A helical minibinder against a DUF1896 family protein

The surface covered by the binder in this study lay on a DUF1896 family protein from Muribaculaceae, and was formed by helical segments and their adjoining loops. Its aromatic side chains were interspersed with acidic ones, along with proline, glycine and cysteine.

The target sequence, possibly a single domain of the protein, was: MKNTPDAYERYLSTYLSNNNYPEAEDLSFITARADQAYDVFCEARRGGVDVSTAEELALIALMQGYQGESFDDLVREILFDYCPEEGYDFFISDMEDRLEDYREQYSPDKYPPYSAEYEAFKTELLGVIDDYFTTYLPTE

The starting binder, 63 residues long, was: MDEKKEFLDRFFEYLLEAFKESSPEERIPLIEAFIIFAIRLGMDPDEIEEYVEKLLEAFFENQ

Folding the sequences together gives this model.
Amino acid sequence: MKNTPDAYERYLSTYLSNNNYPEAEDLSFITARADQAYDVFCEARRGGVDVSTAEELALIALMQGYQGESFDDLVREILFDYCPEEGYDFFISDMEDRLEDYREQYSPDKYPPYSAEYEAFKTELLGVIDDYFTTYLPTE
Amino acid sequence: MDEKKEFLDRFFEYLLEAFKESSPEERIPLIEAFIIFAIRLGMDPDEIEEYVEKLLEAFFENQ
Repeated sequence: MKNTPDAYERYLSTYLSNNNYPEAEDLSFITARADQAYDVFCEARRGGVDVSTAEELALIALMQGYQGESFDDLVREILFDYCPEEGYDFFISDMEDRLEDYREQYSPDKYPPYSAEYEAFKTELLGVIDDYFTTYLPTE
Repeated sequence: MDEKKEFLDRFFEYLLEAFKESSPEERIPLIEAFIIFAIRLGMDPDEIEEYVEKLLEAFFENQ
């Protein structure tokens, strides 16, 4: 792609929108990240790094945090203790009304993996999923 | 009890739709998941058998 701040802005904005991250409409955040990525590209080029490698370094900086675990990955991790993997798509679909607020709130920027914020978010999500299965599980 | 039955009916309808777009090999794990969950919900074995018979009919109709 072209290695300009505008191209990085479009790349990040498109990615955030396609994955329903709340930052997708935060123009100040997107511009700041794109400017940071552009600085990384330019510094790499000044250091003699070829264009392709400089672009890769810039994209790593641009996408910091967002190329890891998705919200659906997190839900599937929790579902492991509740149902067979073959049922995950059904259960995610059937509980979407309960999940949608959490899906809209989830962001690797707000909830960096292994942070206290992330663990609290994961714990709350676990409670929602547990309540769903408790509603339908037999009483012993 | 009506809530558990309504849930199983939604799961059953989901499986019928999935059978239209899946191979026979993909359908067997789905039936197994349904049975496991129906047992965990405490459904009567005779009622579970009725659901499974209908799932198997749909399984073979989509060959």

All structures and effects described here were computed, by predicting each complex and evaluating its interface, and none was measured. Each mutant carried one replacement and was compared with the template, meaning the best design up to that point. The starting binder was the first template. It could not be placed on the target with confidence, so no contacts could be assigned to its residues.

The first mutant carried Y14E, exchanging an aromatic ring in the binder's first helix for a short acidic side chain. It was predicted to yield a looser binder. Its placement was also uncertain, although an added negative charge might be unwelcome near so acidic a surface.

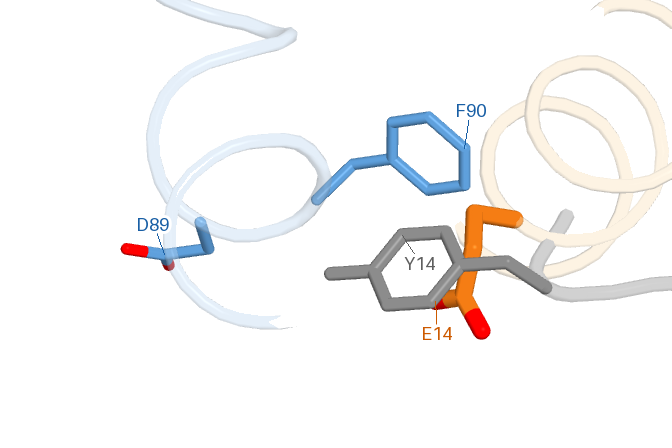
Y14E is shown near target D89 and F90, with the old side chain in gray, the new one in orange and target residues in blue. In every panel, a dashed line is a polar contact in that particular model; the discussion ignores those that don't recur across predictions.

R10H, one turn earlier in that helix, replaced a long cationic side chain with a compact, mostly neutral ring. With it in place, the binder plausibly bound less well, according to the prediction. No reliable complex emerged, but the loss of a charge complementary to the target's was one possible cause.

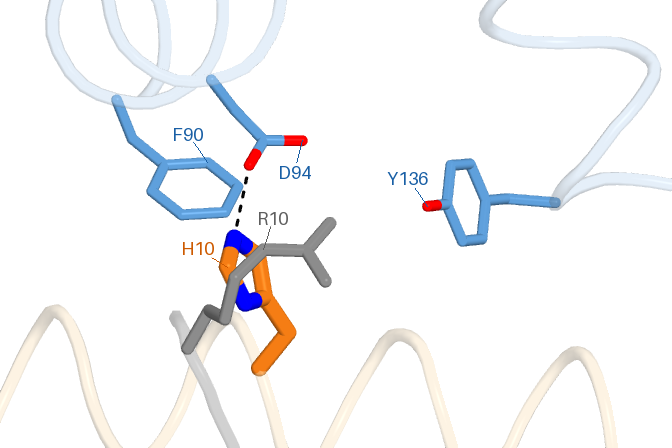
R10H is shown with target F90, D94 and Y136.

Y14I exchanged the binder's tyrosine for a branched aliphatic residue. It was predicted to disfavor binding, and the position of the binder remained unsettled. Since isoleucine is uncharged, charge alone could not account for both results at position 14, and the missing ring may have mattered.

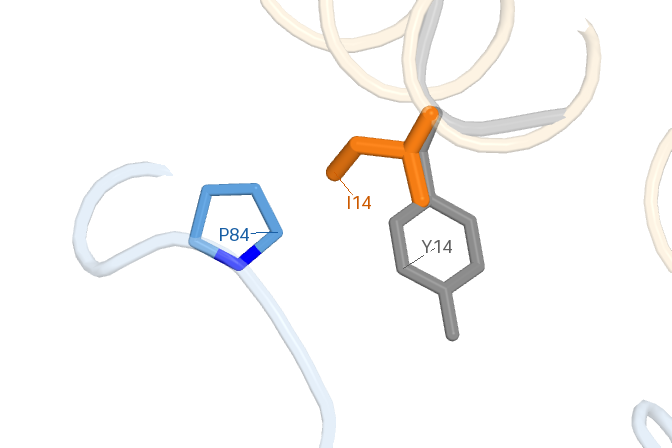
Y14I is shown near target P84, with the old binder laid onto the new pose.

F11L, also in the first helix, kept a hydrophobic side chain but made it smaller and nonaromatic. The mutant was modelled as a looser binder. With neither complex well defined, the loss could not be traced to any contact.

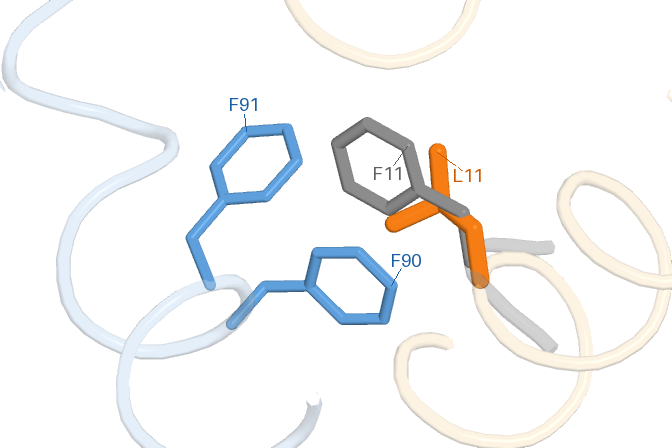
F11L is shown with target F90 and F91.

F11K put a flexible, positively charged residue at the same position. The computed binding was weaker, again without a dependable placement. An added positive charge was apparently not sufficient, even against an acidic target.

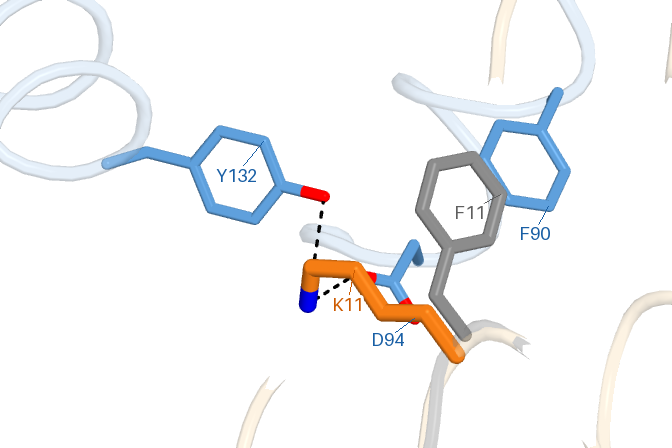
F11K is shown with target F90, D94 and Y132, with the old binder laid onto the new pose.

R10F traded the binder's arginine for a nonpolar ring. This replacement was expected to disfavor binding, and the geometry stayed uncertain. Both replacements of R10 had given up its reach and charge, suggesting that one or both were useful.

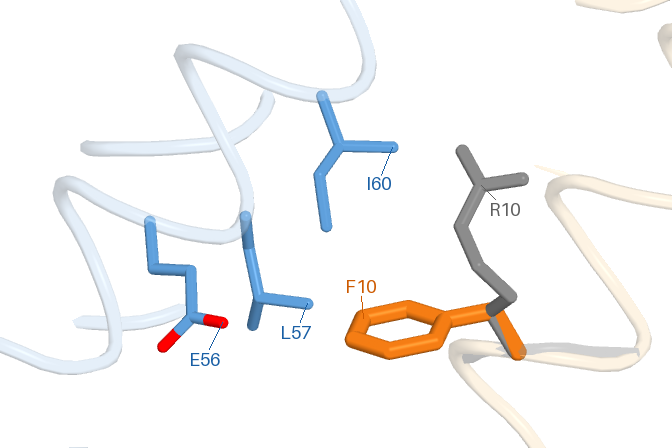
R10F is shown near target E56, L57 and I60, with the old binder laid onto the new pose.

L30M, in the binder's second helix, exchanged a branched hydrophobic side chain for an unbranched one of similar volume. It yielded a binder predicted to be about equivalent to the template, which was kept. The mutant was no more firmly located, and so conservative a change may have altered little.

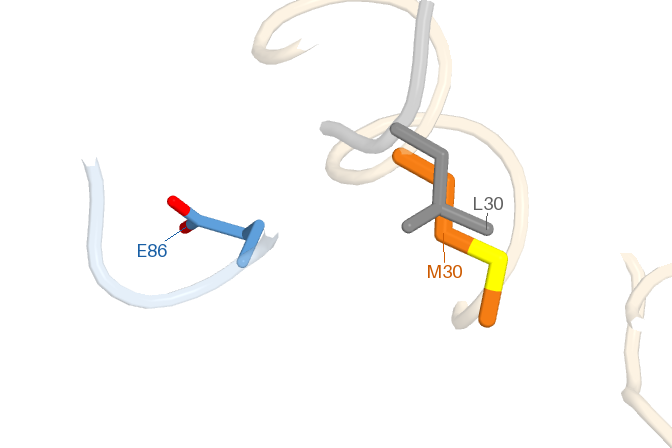
L30M is shown with target E86.

F11M replaced the ring at binder position 11 with a flexible thioether. In the model, this mutant plausibly bound about as well as the template, and it was not adopted. Its placement was doubtful too, but methionine may have filled the ring's space more adequately than leucine or lysine.

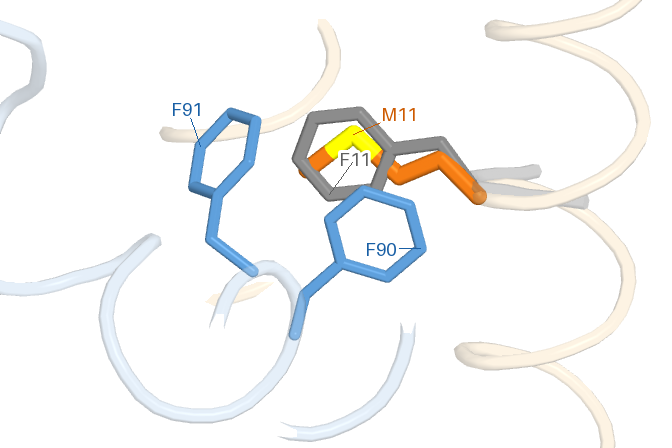
F11M is shown with target F90 and F91.

K4L made a charged position near the start of the first helix hydrophobic. The predicted influence on binding was unfavorable. No trustworthy contacts were available to explain it, though the position may have needed a polar side chain.

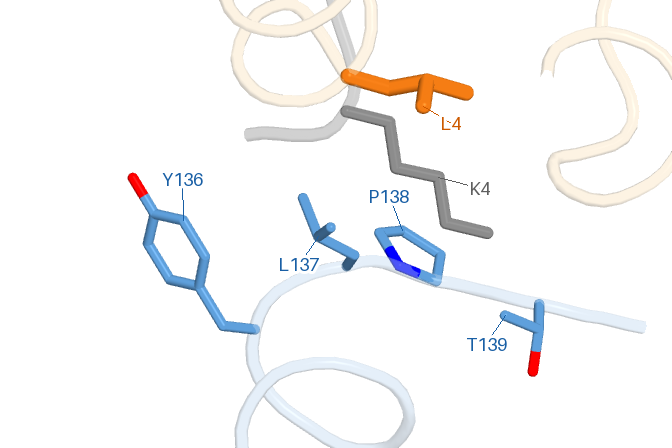
K4L is shown with target Y136, L137, P138 and T139.

F11P introduced proline in place of the phenylalanine within the first helix. A looser binder was predicted, still without a settled position. Besides removing the aromatic ring, proline lacks a backbone NH and could have distorted the helix.

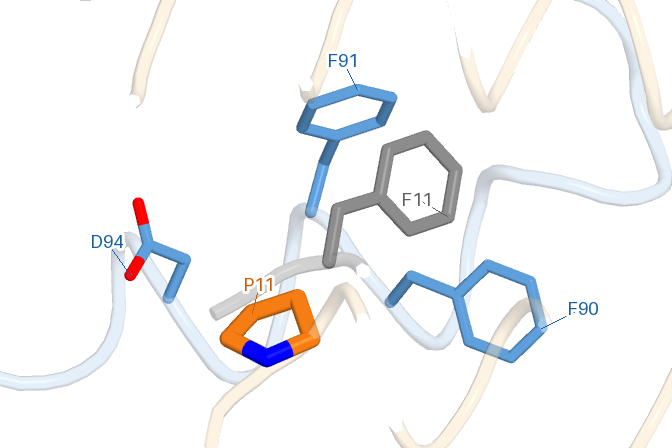
F11P is shown with target F90, F91 and D94.

F7M exchanged another phenylalanine of the first helix, likewise without assignable contacts, for methionine. With this replacement, the binder was predicted to bind far better, and it became the template. The complex was now well defined, with M7 packed against target F91 and Y136. A flexible, sulfur-bearing chain can adapt to neighboring aromatic rings, and it probably fitted a space that suited the rigid phenyl group poorly.

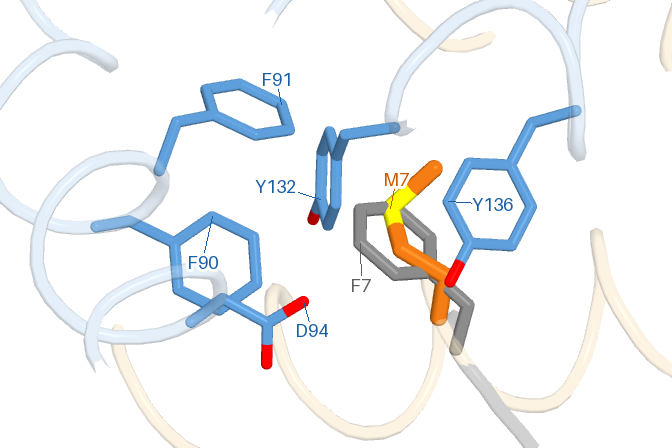
F7M is shown with target F90, F91, D94, Y132 and Y136.

On the F7M template, I36E placed a carboxylate in the second helix, where isoleucine had rested on target P84. It was computed to disfavor binding. The glutamate only grazed P84. Elsewhere, binder Y14 lost its contact with target D89, while binder F11 gained one with target G87. The nonpolar proline ring was presumably better covered by a hydrocarbon side chain than by a charged one.

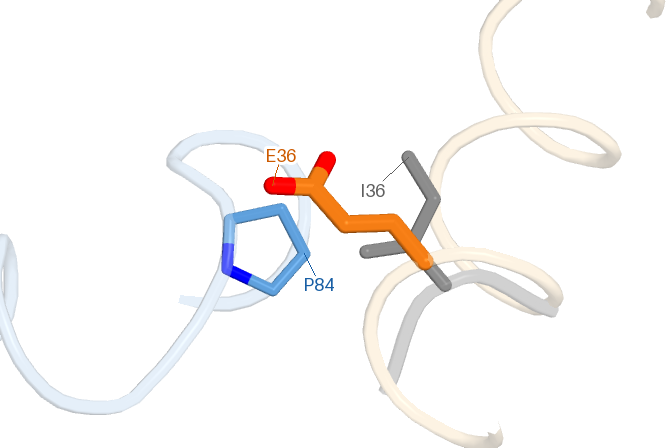
I36E is shown with target P84.

F11L was then tested on this template, in which binder F11 lay against target F90 and F91. As before, it yielded a looser binder in the prediction. Leucine kept the contact with F90 but no longer reached F91. Binder E3 also parted from target Y136, and binder Y14 from target D89. The smaller side chain probably supported the first helix less well, consistent with the earlier tolerance of the longer methionine.

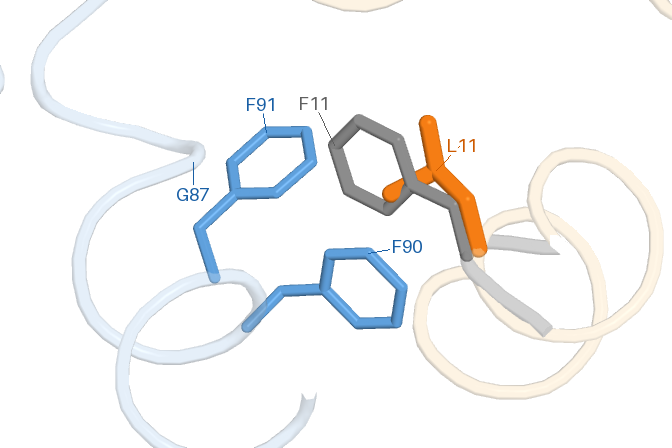
F11L is shown with target G87, F90 and F91.

F37I reduced a second-helix side chain that had touched target C83, P84, F91 and F133. This mutant was predicted to bind better and became the template, carrying F7M with it. Isoleucine retained C83, P84 and F91 but not F133. Binder F11 gained target G87 and left F91, while binder Y14 lost target D89 and binder A33 lost target E86. The contacts did not explain the gain, although a smaller residue may have let the helices settle more comfortably. The D89 contact, lost here as well as in the two preceding mutants, appeared dispensable.

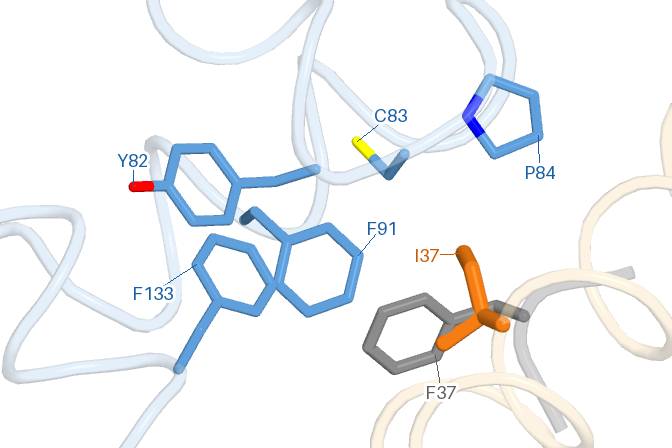
F37I is shown with target Y82, C83, P84, F91 and F133.

Y14I was revisited on the template containing F7M and F37I, where the tyrosine packed against target F90. It was predicted to disfavor binding strongly, and the binder could no longer be positioned reliably. A broad ring was probably needed to cover F90, an interpretation that also fitted the earlier losses with glutamate and isoleucine.

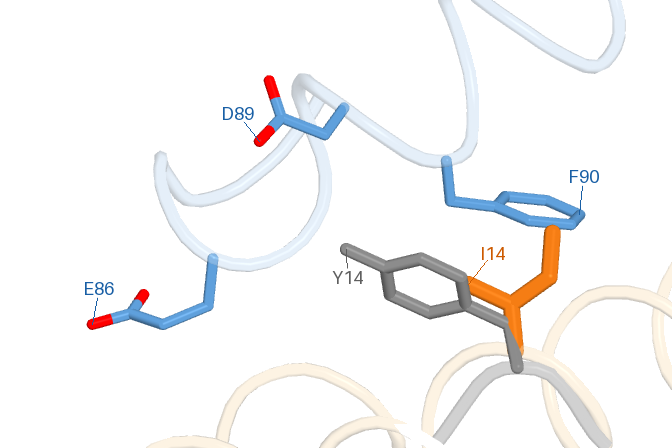
Y14I is shown with target E86, D89 and F90, with the mutant laid onto the earlier design's pose.

K4Q substituted a neutral amide for a binder lysine that had leaned on target Y136. It yielded a binder predicted to be tighter, and joined F7M and F37I in the template. Glutamine preserved the packing and added a hydrogen bond to the backbone of Y136, while binder R10 gained its own hydrogen bond to that residue. These bonds were the likely source of the improvement. Leucine, tried earlier at position 4, had no side-chain group capable of such bonding.

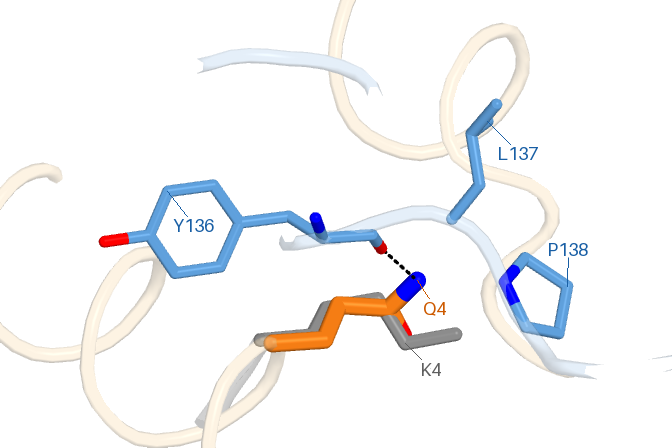
K4Q is shown with target Y136, L137 and P138.

F11I placed a β-branched residue where the binder's phenylalanine now packed on target G87 and F90. The modelled binding was far worse, and the complex lost its defined arrangement. Isoleucine probably could not span the space over the glycine and the adjacent ring, and its branching may also have suited the helix poorly.

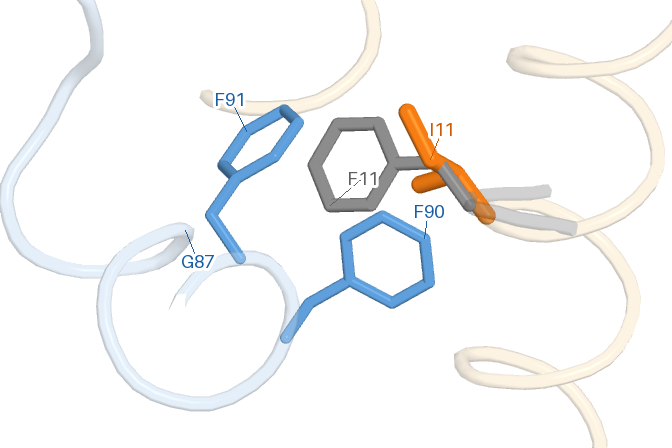
F11I is shown with target G87, F90 and F91.

The best design overall therefore combined K4Q, F7M and F37I. It had a confidently modelled interface and was predicted to bind far better than the starting binder.

Its sequence was: MDEQKEMLDRFFEYLLEAFKESSPEERIPLIEAFIIIAIRLGMDPDEIEEYVEKLLEAFFENQ

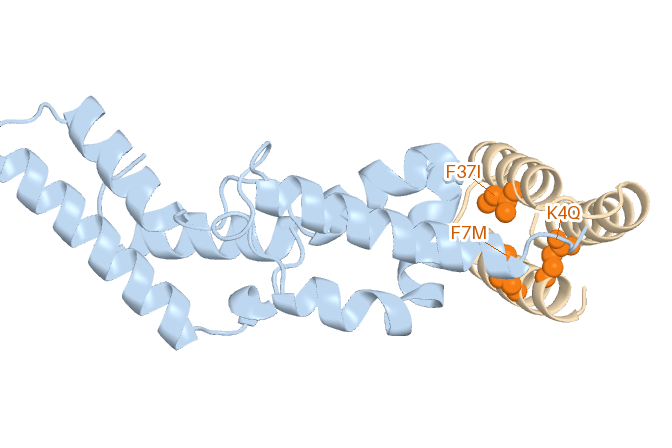
The whole final complex is shown with the target in pale blue, the binder in pale orange and the side chains that differ from the start as orange spheres.

The predictions favored a binder whose first helix covered the target's aromatic residues with side chains of particular shapes. Position 7 called for flexible methionine rather than phenylalanine, and in the final complex it touched target F90, F91 and Y136. Phenylalanine was favored at position 11, over target G87 and F90, and tyrosine at position 14, against F90. Polar groups completed this face, with binder Q4 hydrogen-bonded to the backbone of target Y136, and binder R10 packing on target F90, bonding to Y136 and forming a salt bridge with D94.

On the second helix, the predictions favored moderately sized aliphatic residues, with I36 on target P84 and I37 against target C83, P84 and F91. Binder R40 bonded to the backbone of target Y82, and E3, P29, A33 and L41 added packing, but none of these was varied. Binder L30, beside target E86, had tolerated methionine before the complex was well defined. The changes to avoid, as computed, were isoleucine at 11 or 14 above all, followed by leucine, lysine or proline at 11, glutamate at 14 or 36, histidine or phenylalanine at 10, and leucine at 4.